Designing a minibinder against bacterial shikimate kinase

The target was bacterial shikimate kinase: MKNIILIGMPGAGKSTIGVVLAKTLGLNFLDTDLVIQQIHGAVLQDILNKNGLVAFKKIENTILSTISVKDSVIATGGSAVYSANGMKHLKEDGTVVYLQLDFEEVNKRIKNISTRGIVIEDGFSLLDLYNERLPLYKQFAEITVECSGLDLEAIVKEITLRI

The starting minibinder was: SAVFELYELTLENFSHDEIKEILKENTDAESFQKYLESKNEDFKDYTKEDFIKLFKVFRQLFLQ

Backbone model:
Amino acid sequence: MKNIILIGMPGAGKSTIGVVLAKTLGLNFLDTDLVIQQIHGAVLQDILNKNGLVAFKKIENTILSTISVKDSVIATGGSAVYSANGMKHLKEDGTVVYLQLDFEEVNKRIKNISTRGIVIEDGFSLLDLYNERLPLYKQFAEITVECSGLDLEAIVKEITLRI
Amino acid sequence: SAVFELYELTLENFSHDEIKEILKENTDAESFQKYLESKNEDFKDYTKEDFIKLFKVFRQLFLQ
């Protein structure tokens, strides 16, 4: 079975939906942010603080470009779509699913940006980040699920019916 | 980090298919380390702990 690649803003539920989706379909689960943390022995925000945004994007691109698992749900970080090479590699043997949320829902779900490792430039608002990433998510998505107003079960069911 | 440098060095020396085969033939971090060191002496610049971490990560990325 092709891999299922989950993309979307922080707070979209990629890891939570991903684990339930993997269980539902009898697939493995991989979280790319956890892999990055394992390699560096640190949480994402500390990796960002120490290495900076440019180095973090290079690290993410390298890891996304080397994933070789099969029969897996792969939850990606919110910044994965900046890695054109990584996304191209993932699409070769996977279906990209964009978990779309309205900005207001993203804003409500994010309680502590510093602990989530969200990639934000100085002077950049969360709305600016949302608007910058939205066209990238749409560019790479093969399936878009509008998650606003849906519970976990409904989101998983829609993904399962459309893959 | 030293583990990420080791990660990059391994990708410079081996293809994805070769890494899969190395992981199948070397089922613990020690044998994985010794195999890599036998192929390129630059791997000797890294610690046993670096290889333990890399081995765990590579199994997730290539064999899961």

All the structures and binding effects described here were predicted by computation, and none was measured.

The first mutant, E5K, made no real difference to predicted binding compared with the starting design. Position 5 sat in the binder's first helix, where neither glutamate nor lysine kept in contact with the target, which probably explains why reversing the charge mattered so little. The starting design remained the current lead.

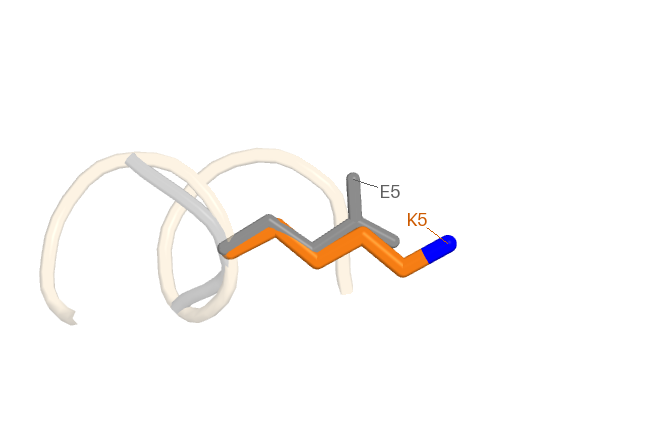
The binder's E5K swap, with the old side chain in gray and the new one in orange; target residues, blue in other close-ups, are too distant to appear. The close-ups each come from a single predicted structure, whose polar contacts are dashed; some don't hold up in repeat predictions, and the text doesn't count them.

With Q64V, the modelled grip on the target neither tightened nor loosened. The glutamine at the binder's tail had only grazed target N28, V69, K70 and S72. Valine rested against N28 and V69 and formed a backbone hydrogen bond with K70. Contacts at a potentially mobile chain end may be worth little, and the swap was not kept.

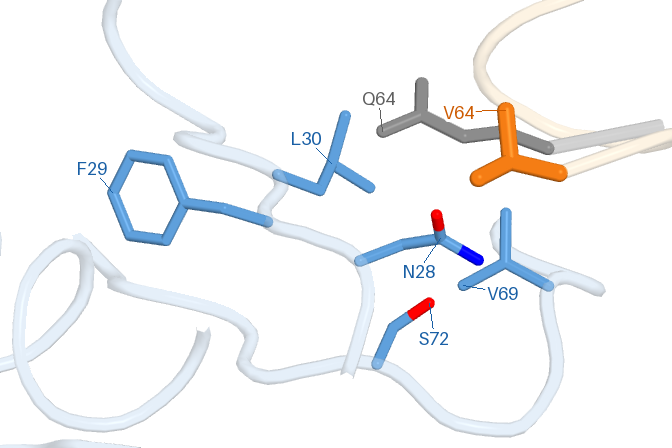
Q64V beside target N28, V69 and S72.

In the L11E+L61A mutant, the binder's predicted hold was far weaker. Binder L11 had leaned on target T66, while L61, in the fifth helix, had touched target V35 and made backbone hydrogen bonds with S68 and V69. The mutant could not be placed reliably on the target and was dropped. Losing hydrophobic surface was a likely cause, though either swap could have been responsible.

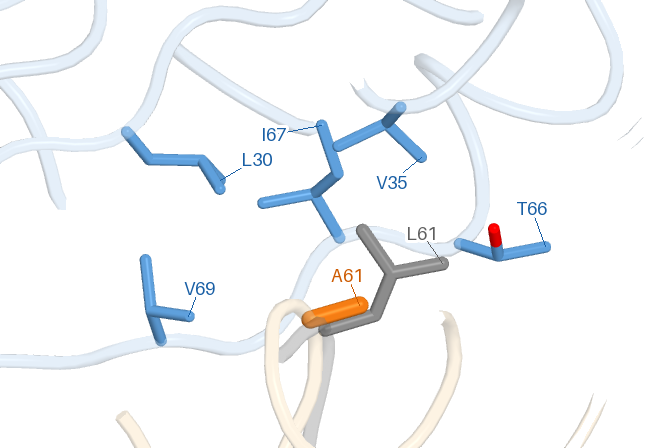
L61A among target L30, V35, T66, I67 and V69.

Introduced together, V3I+L11N+K20R were a large setback for predicted binding. Binder positions 3 and 11 still met target I39 and T66, respectively, and R20 hydrogen-bonded to target S68, which lysine had only brushed. Elsewhere, binder L61 gained contact with target L30, but Q60 lost its hydrogen bond to target Q38. That loss or the more polar residue at position 11 may have outweighed the gains. None of the swaps was kept.

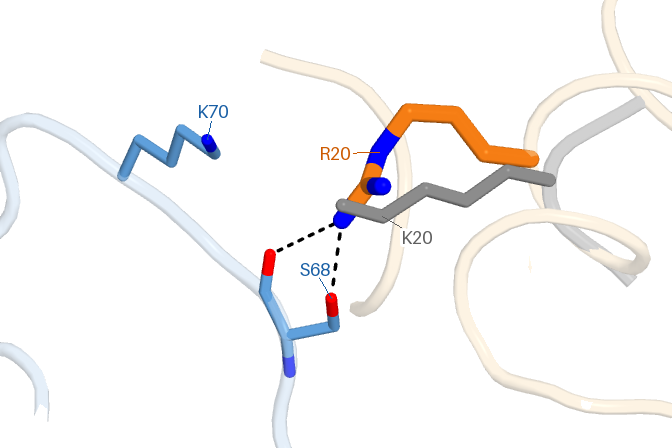
K20R next to target S68 and K70.

Judged against the current lead, D28T+F62L improved predicted binding. Binder position 28, in a loop, had no lasting target contact either way. In the fifth helix, F62 had lain against target S68, whereas leucine settled on T66. Binder L61 also reached target I63 and T66, and K20 gained a hydrogen bond to target S68. The smaller side chain may have let the helix seat better, although F62L was never tested alone. Both swaps were carried forward.

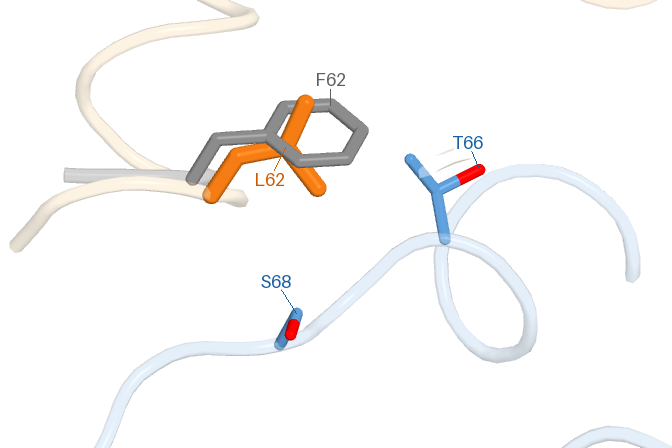
F62L with target T66 and S68.

With V3A+L6A+Y35F, the computed grip tightened. Alanine at binder position 3 kept valine's contact with target I39, while positions 6 and 35 had no steady target partner before or after. Nearby, binder S1 gained a hydrogen bond to the backbone of target I39, F4 added packing against target H40 and I63, and Y7 lost touch with I39. This suggested that the first helix had resettled, though no single swap could be credited. The mutant became the current lead.

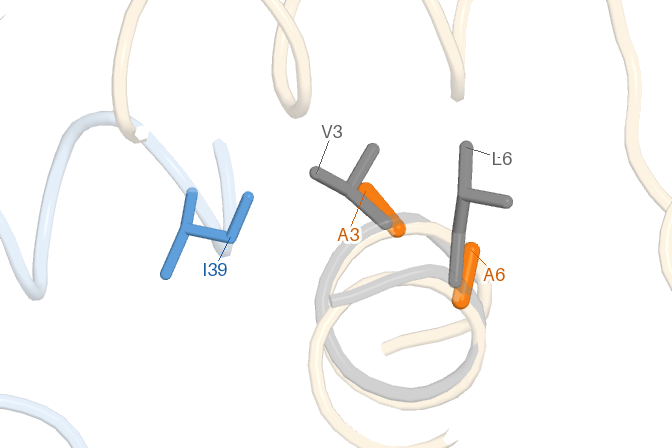
V3A and L6A, shown with target I39.

In the Y7L mutant, the binder's predicted hold was stronger. The tyrosine, in the first helix, had covered target T62, I63 and T66 and hydrogen-bonded to T66. Leucine gave these up and nestled against I39, while binder V57 picked up target Q38 and L61 let go of target L30. One reading is that tyrosine's hydrogen bond did not repay the cost of taking its hydroxyl out of water. Y7L joined the current lead.

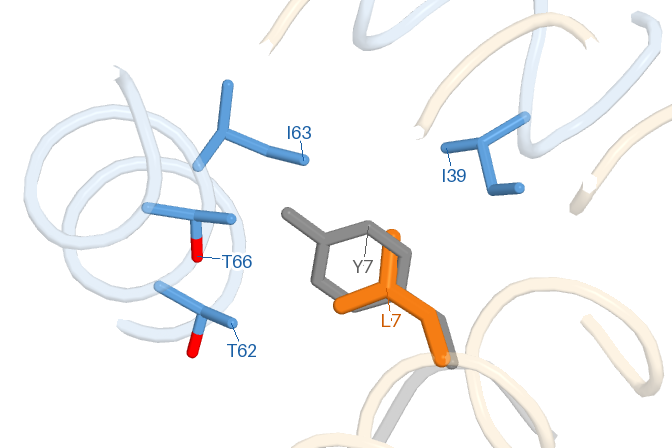
Y7L facing target I39, T62, I63 and T66.

Introduced into the binder's second helix, H16R was a neutral change for predicted binding. Arginine preserved histidine's contact with target T66 and added hydrogen bonds to target H89 and the backbone of S65, while binder F58 came away from T66. Surface hydrogen bonds compete with water, and pinning down a long side chain has a cost, so the gains may have cancelled out. Histidine stayed.

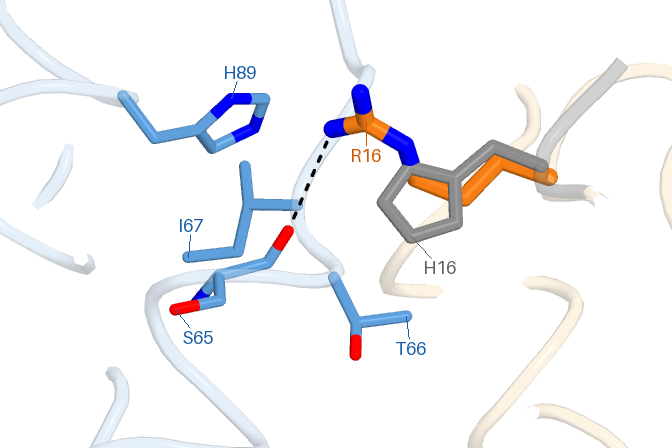
H16R near target S65, T66 and H89.

Compared with the current lead, L54E+Q60E greatly diminished predicted binding. Both positions lay in the binder's fifth helix, where L54 had skimmed target I39 and Q60 had hydrogen-bonded to target Q38. No dependable binding arrangement emerged, so the new contacts were unknown. Two added negative charges may have suited the nearby hydrophobic surface poorly, or disturbed the binder's own fold. The pair was discarded.

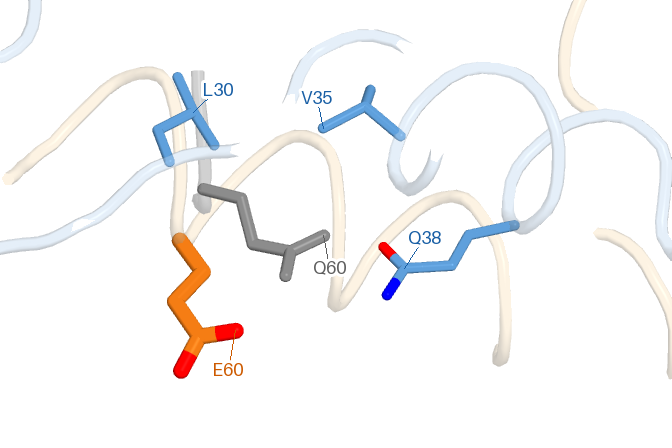
Q60E laid onto the current lead's pose, near target L30, V35 and Q38.

The modelled grip of K53E+F58R loosened sharply. In the same helix, binder K53 had lightly touched the target stretch from Q38 to G41, and F58 had rested on target T66. This mutant also lacked a trustworthy placement and was set aside. Exchanging an aromatic ring for a charged group could have disrupted packing, but the charge reversal at position 53 might have contributed too.

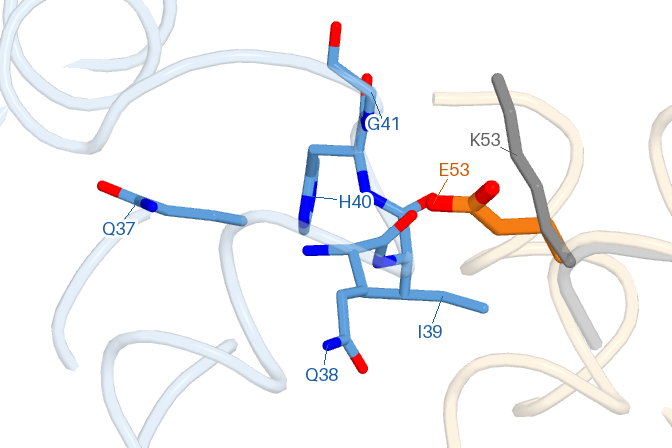
K53E overlaid on the current lead's pose, alongside target Q37 through G41.

With F4E+Q60H, the binder's expected hold was much weaker. Binder F4 had spread across target I39, H40, I59 and T62. Glutamate hydrogen-bonded to H40 and still touched I59, but gave up the rest. Binder H60, meanwhile, only brushed target L30, Q38 and V69, without glutamine's hydrogen bond to Q38. Each swap removed a plausible anchor, one hydrophobic and one polar, and neither was retained.

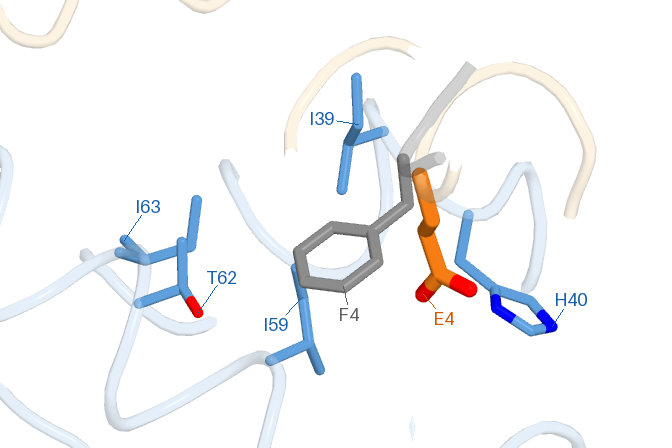
F4E among target I39, H40, I59, T62 and I63.

On its own, L61F was a major setback for predicted binding. Phenylalanine met the same target residues as leucine, V35, I63, T66 and I67, and kept the backbone hydrogen bonds with S68 and V69. Around it, binder V57 lost target V35 and F58 lost target T66, while L54 gained target I39. These modest shifts did not fully explain so large a drop, but the ring may have been too bulky for the site. The current lead kept leucine.

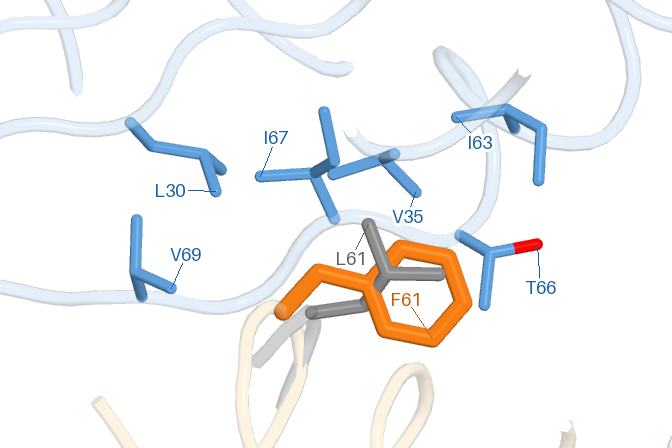
L61F surrounded by target V35, I63, T66, I67 and V69.

Against the current lead, L7F left predicted binding about the same. The ring traded leucine's contact with target I39 for T62, I63 and T66, the surface tyrosine had once covered, and binder F58 lost its contact with T66. Since phenylalanine matched leucine where tyrosine had fallen short, the hydroxyl looked a likelier liability than the ring. L7 stayed in place.

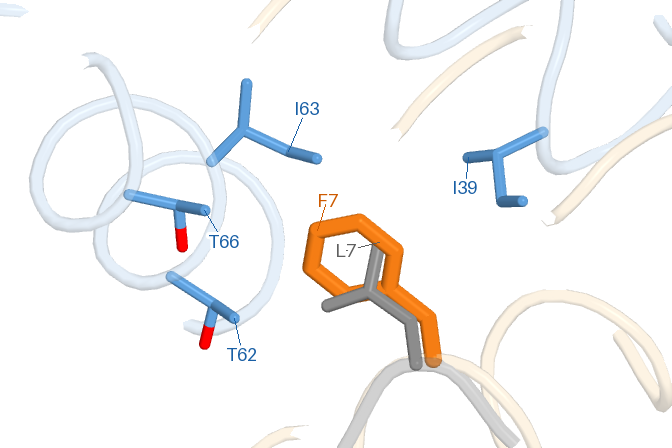
L7F opposite target I39, T62, I63 and T66.

The predicted grip of A3Y+F4S loosened drastically. In the binder's first helix, A3 had sat against target I39, and F4 had spanned target I39, H40, I59 and T62. The mutant had no convincing position on the target, so its contacts could not be read. Serine was probably too small and polar to stand in for the ring, and tyrosine may have crowded I39, but the two effects could not be separated. Neither swap was kept.

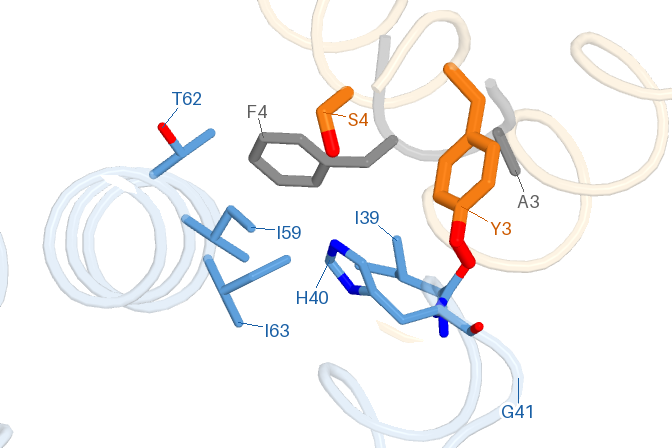
A3Y and F4S near target I39, H40, I59, T62 and I63.

In the E8Y+F58M mutant, the computed hold was weaker. Binder E8, in the first helix, had just reached target K58, and binder F58 had sat against target T66. Neither replacement held a steady target contact. Losing T66 seemed an incomplete explanation, because H16R and L7F had shed the same contact without penalty. The ring may also have supported the binder's own structure, or E8Y may have done harm. Both swaps were dropped.

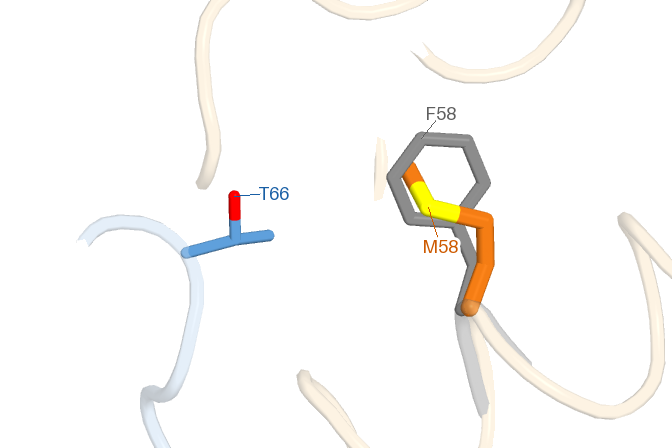
F58M, shown with target T66.

Introduced as a pair, F58N+Q64N were a setback for predicted binding. Binder N58 did not maintain the ring's contact with target T66. At the tail, N64 went beyond glutamine's glancing touches to lie against target K70 and hydrogen-bond to its backbone, and binder E8 formed a salt bridge with target K58. These polar gains apparently could not make up for removing the phenylalanine, though that swap was not isolated. The current lead stood.

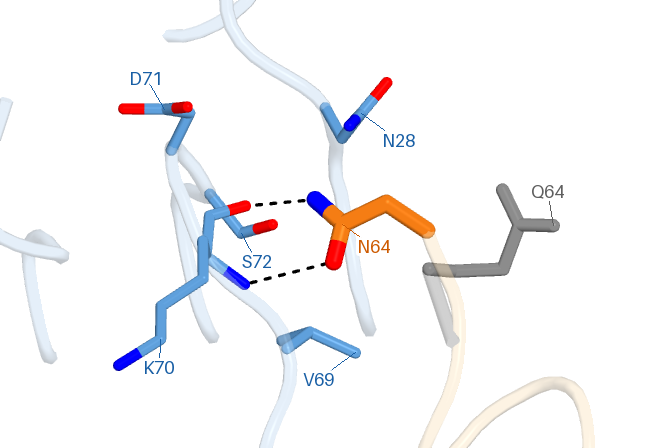
Q64N beside target N28, V69, K70 and S72.

Judged against the current lead, S1F+K53E diminished predicted binding. At the start of the binder's chain, phenylalanine kept serine's contact with target H40 but lost its hydrogen bond to the backbone of I39. Binder E53 hydrogen-bonded to target Q38, which lysine had only grazed, while binder Q60 lost its own bond to that residue. Binder F4 came off target H40 and F58 left target T66, although E8 again paired with target K58. The new polar links may have been worth less than the contacts that disappeared, and the pair was not kept.

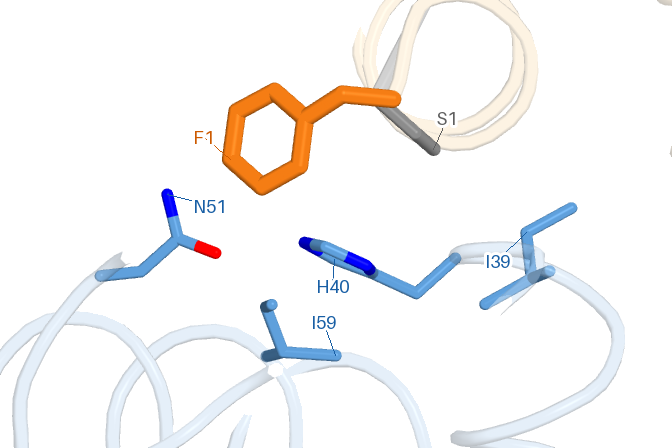
S1F near target I39, H40, N51 and I59.

The best design overall was the one reached with Y7L. It carried V3A+L6A+Y7L+D28T+Y35F+F62L, had a confidently modelled interface and was predicted to bind far better than the starting minibinder.

Its sequence was: SAAFEALELTLENFSHDEIKEILKENTTAESFQKFLESKNEDFKDYTKEDFIKLFKVFRQLLLQ

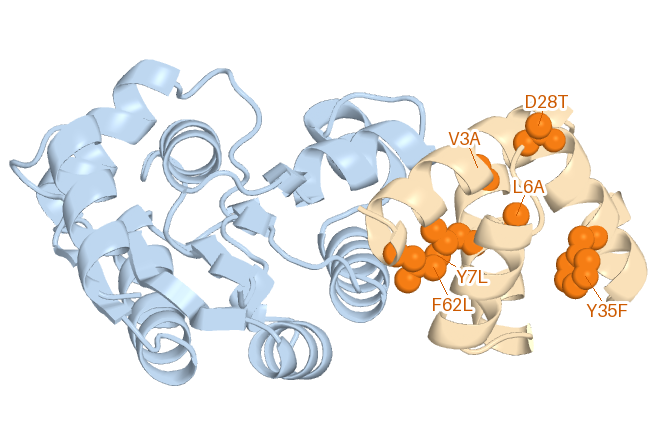
The final complex, with the target in pale blue, the binder in pale orange and the side chains that differ from the start as orange spheres.

The predictions favored a binder that laid hydrophobic side chains from its first and fifth helices across target V35, I39, I59, T62, I63 and T66. The clearest preference was for leucine at binder position 61, with its backbone hydrogen-bonded to target S68 and V69. Phenylalanine at positions 4 and 58 also looked important, since every mutant that replaced either fared worse, though always alongside another swap. Position 7 suited leucine or phenylalanine better than tyrosine, and the smaller alanine at 3 and leucine at 62 each belonged to a favorable combination.

Around that patch, the favored design kept hydrogen bonds from binder Q60 to target Q38, from S1 to the backbone of target I39, and from K20 to target S68. Extra contacts from binder positions 16 and 64 brought no clear predicted benefit. The predictions argued against a bulky ring at position 61 and, less directly, against charged or polar replacements for the binder's hydrophobic residues at 4, 11, 54 and 58.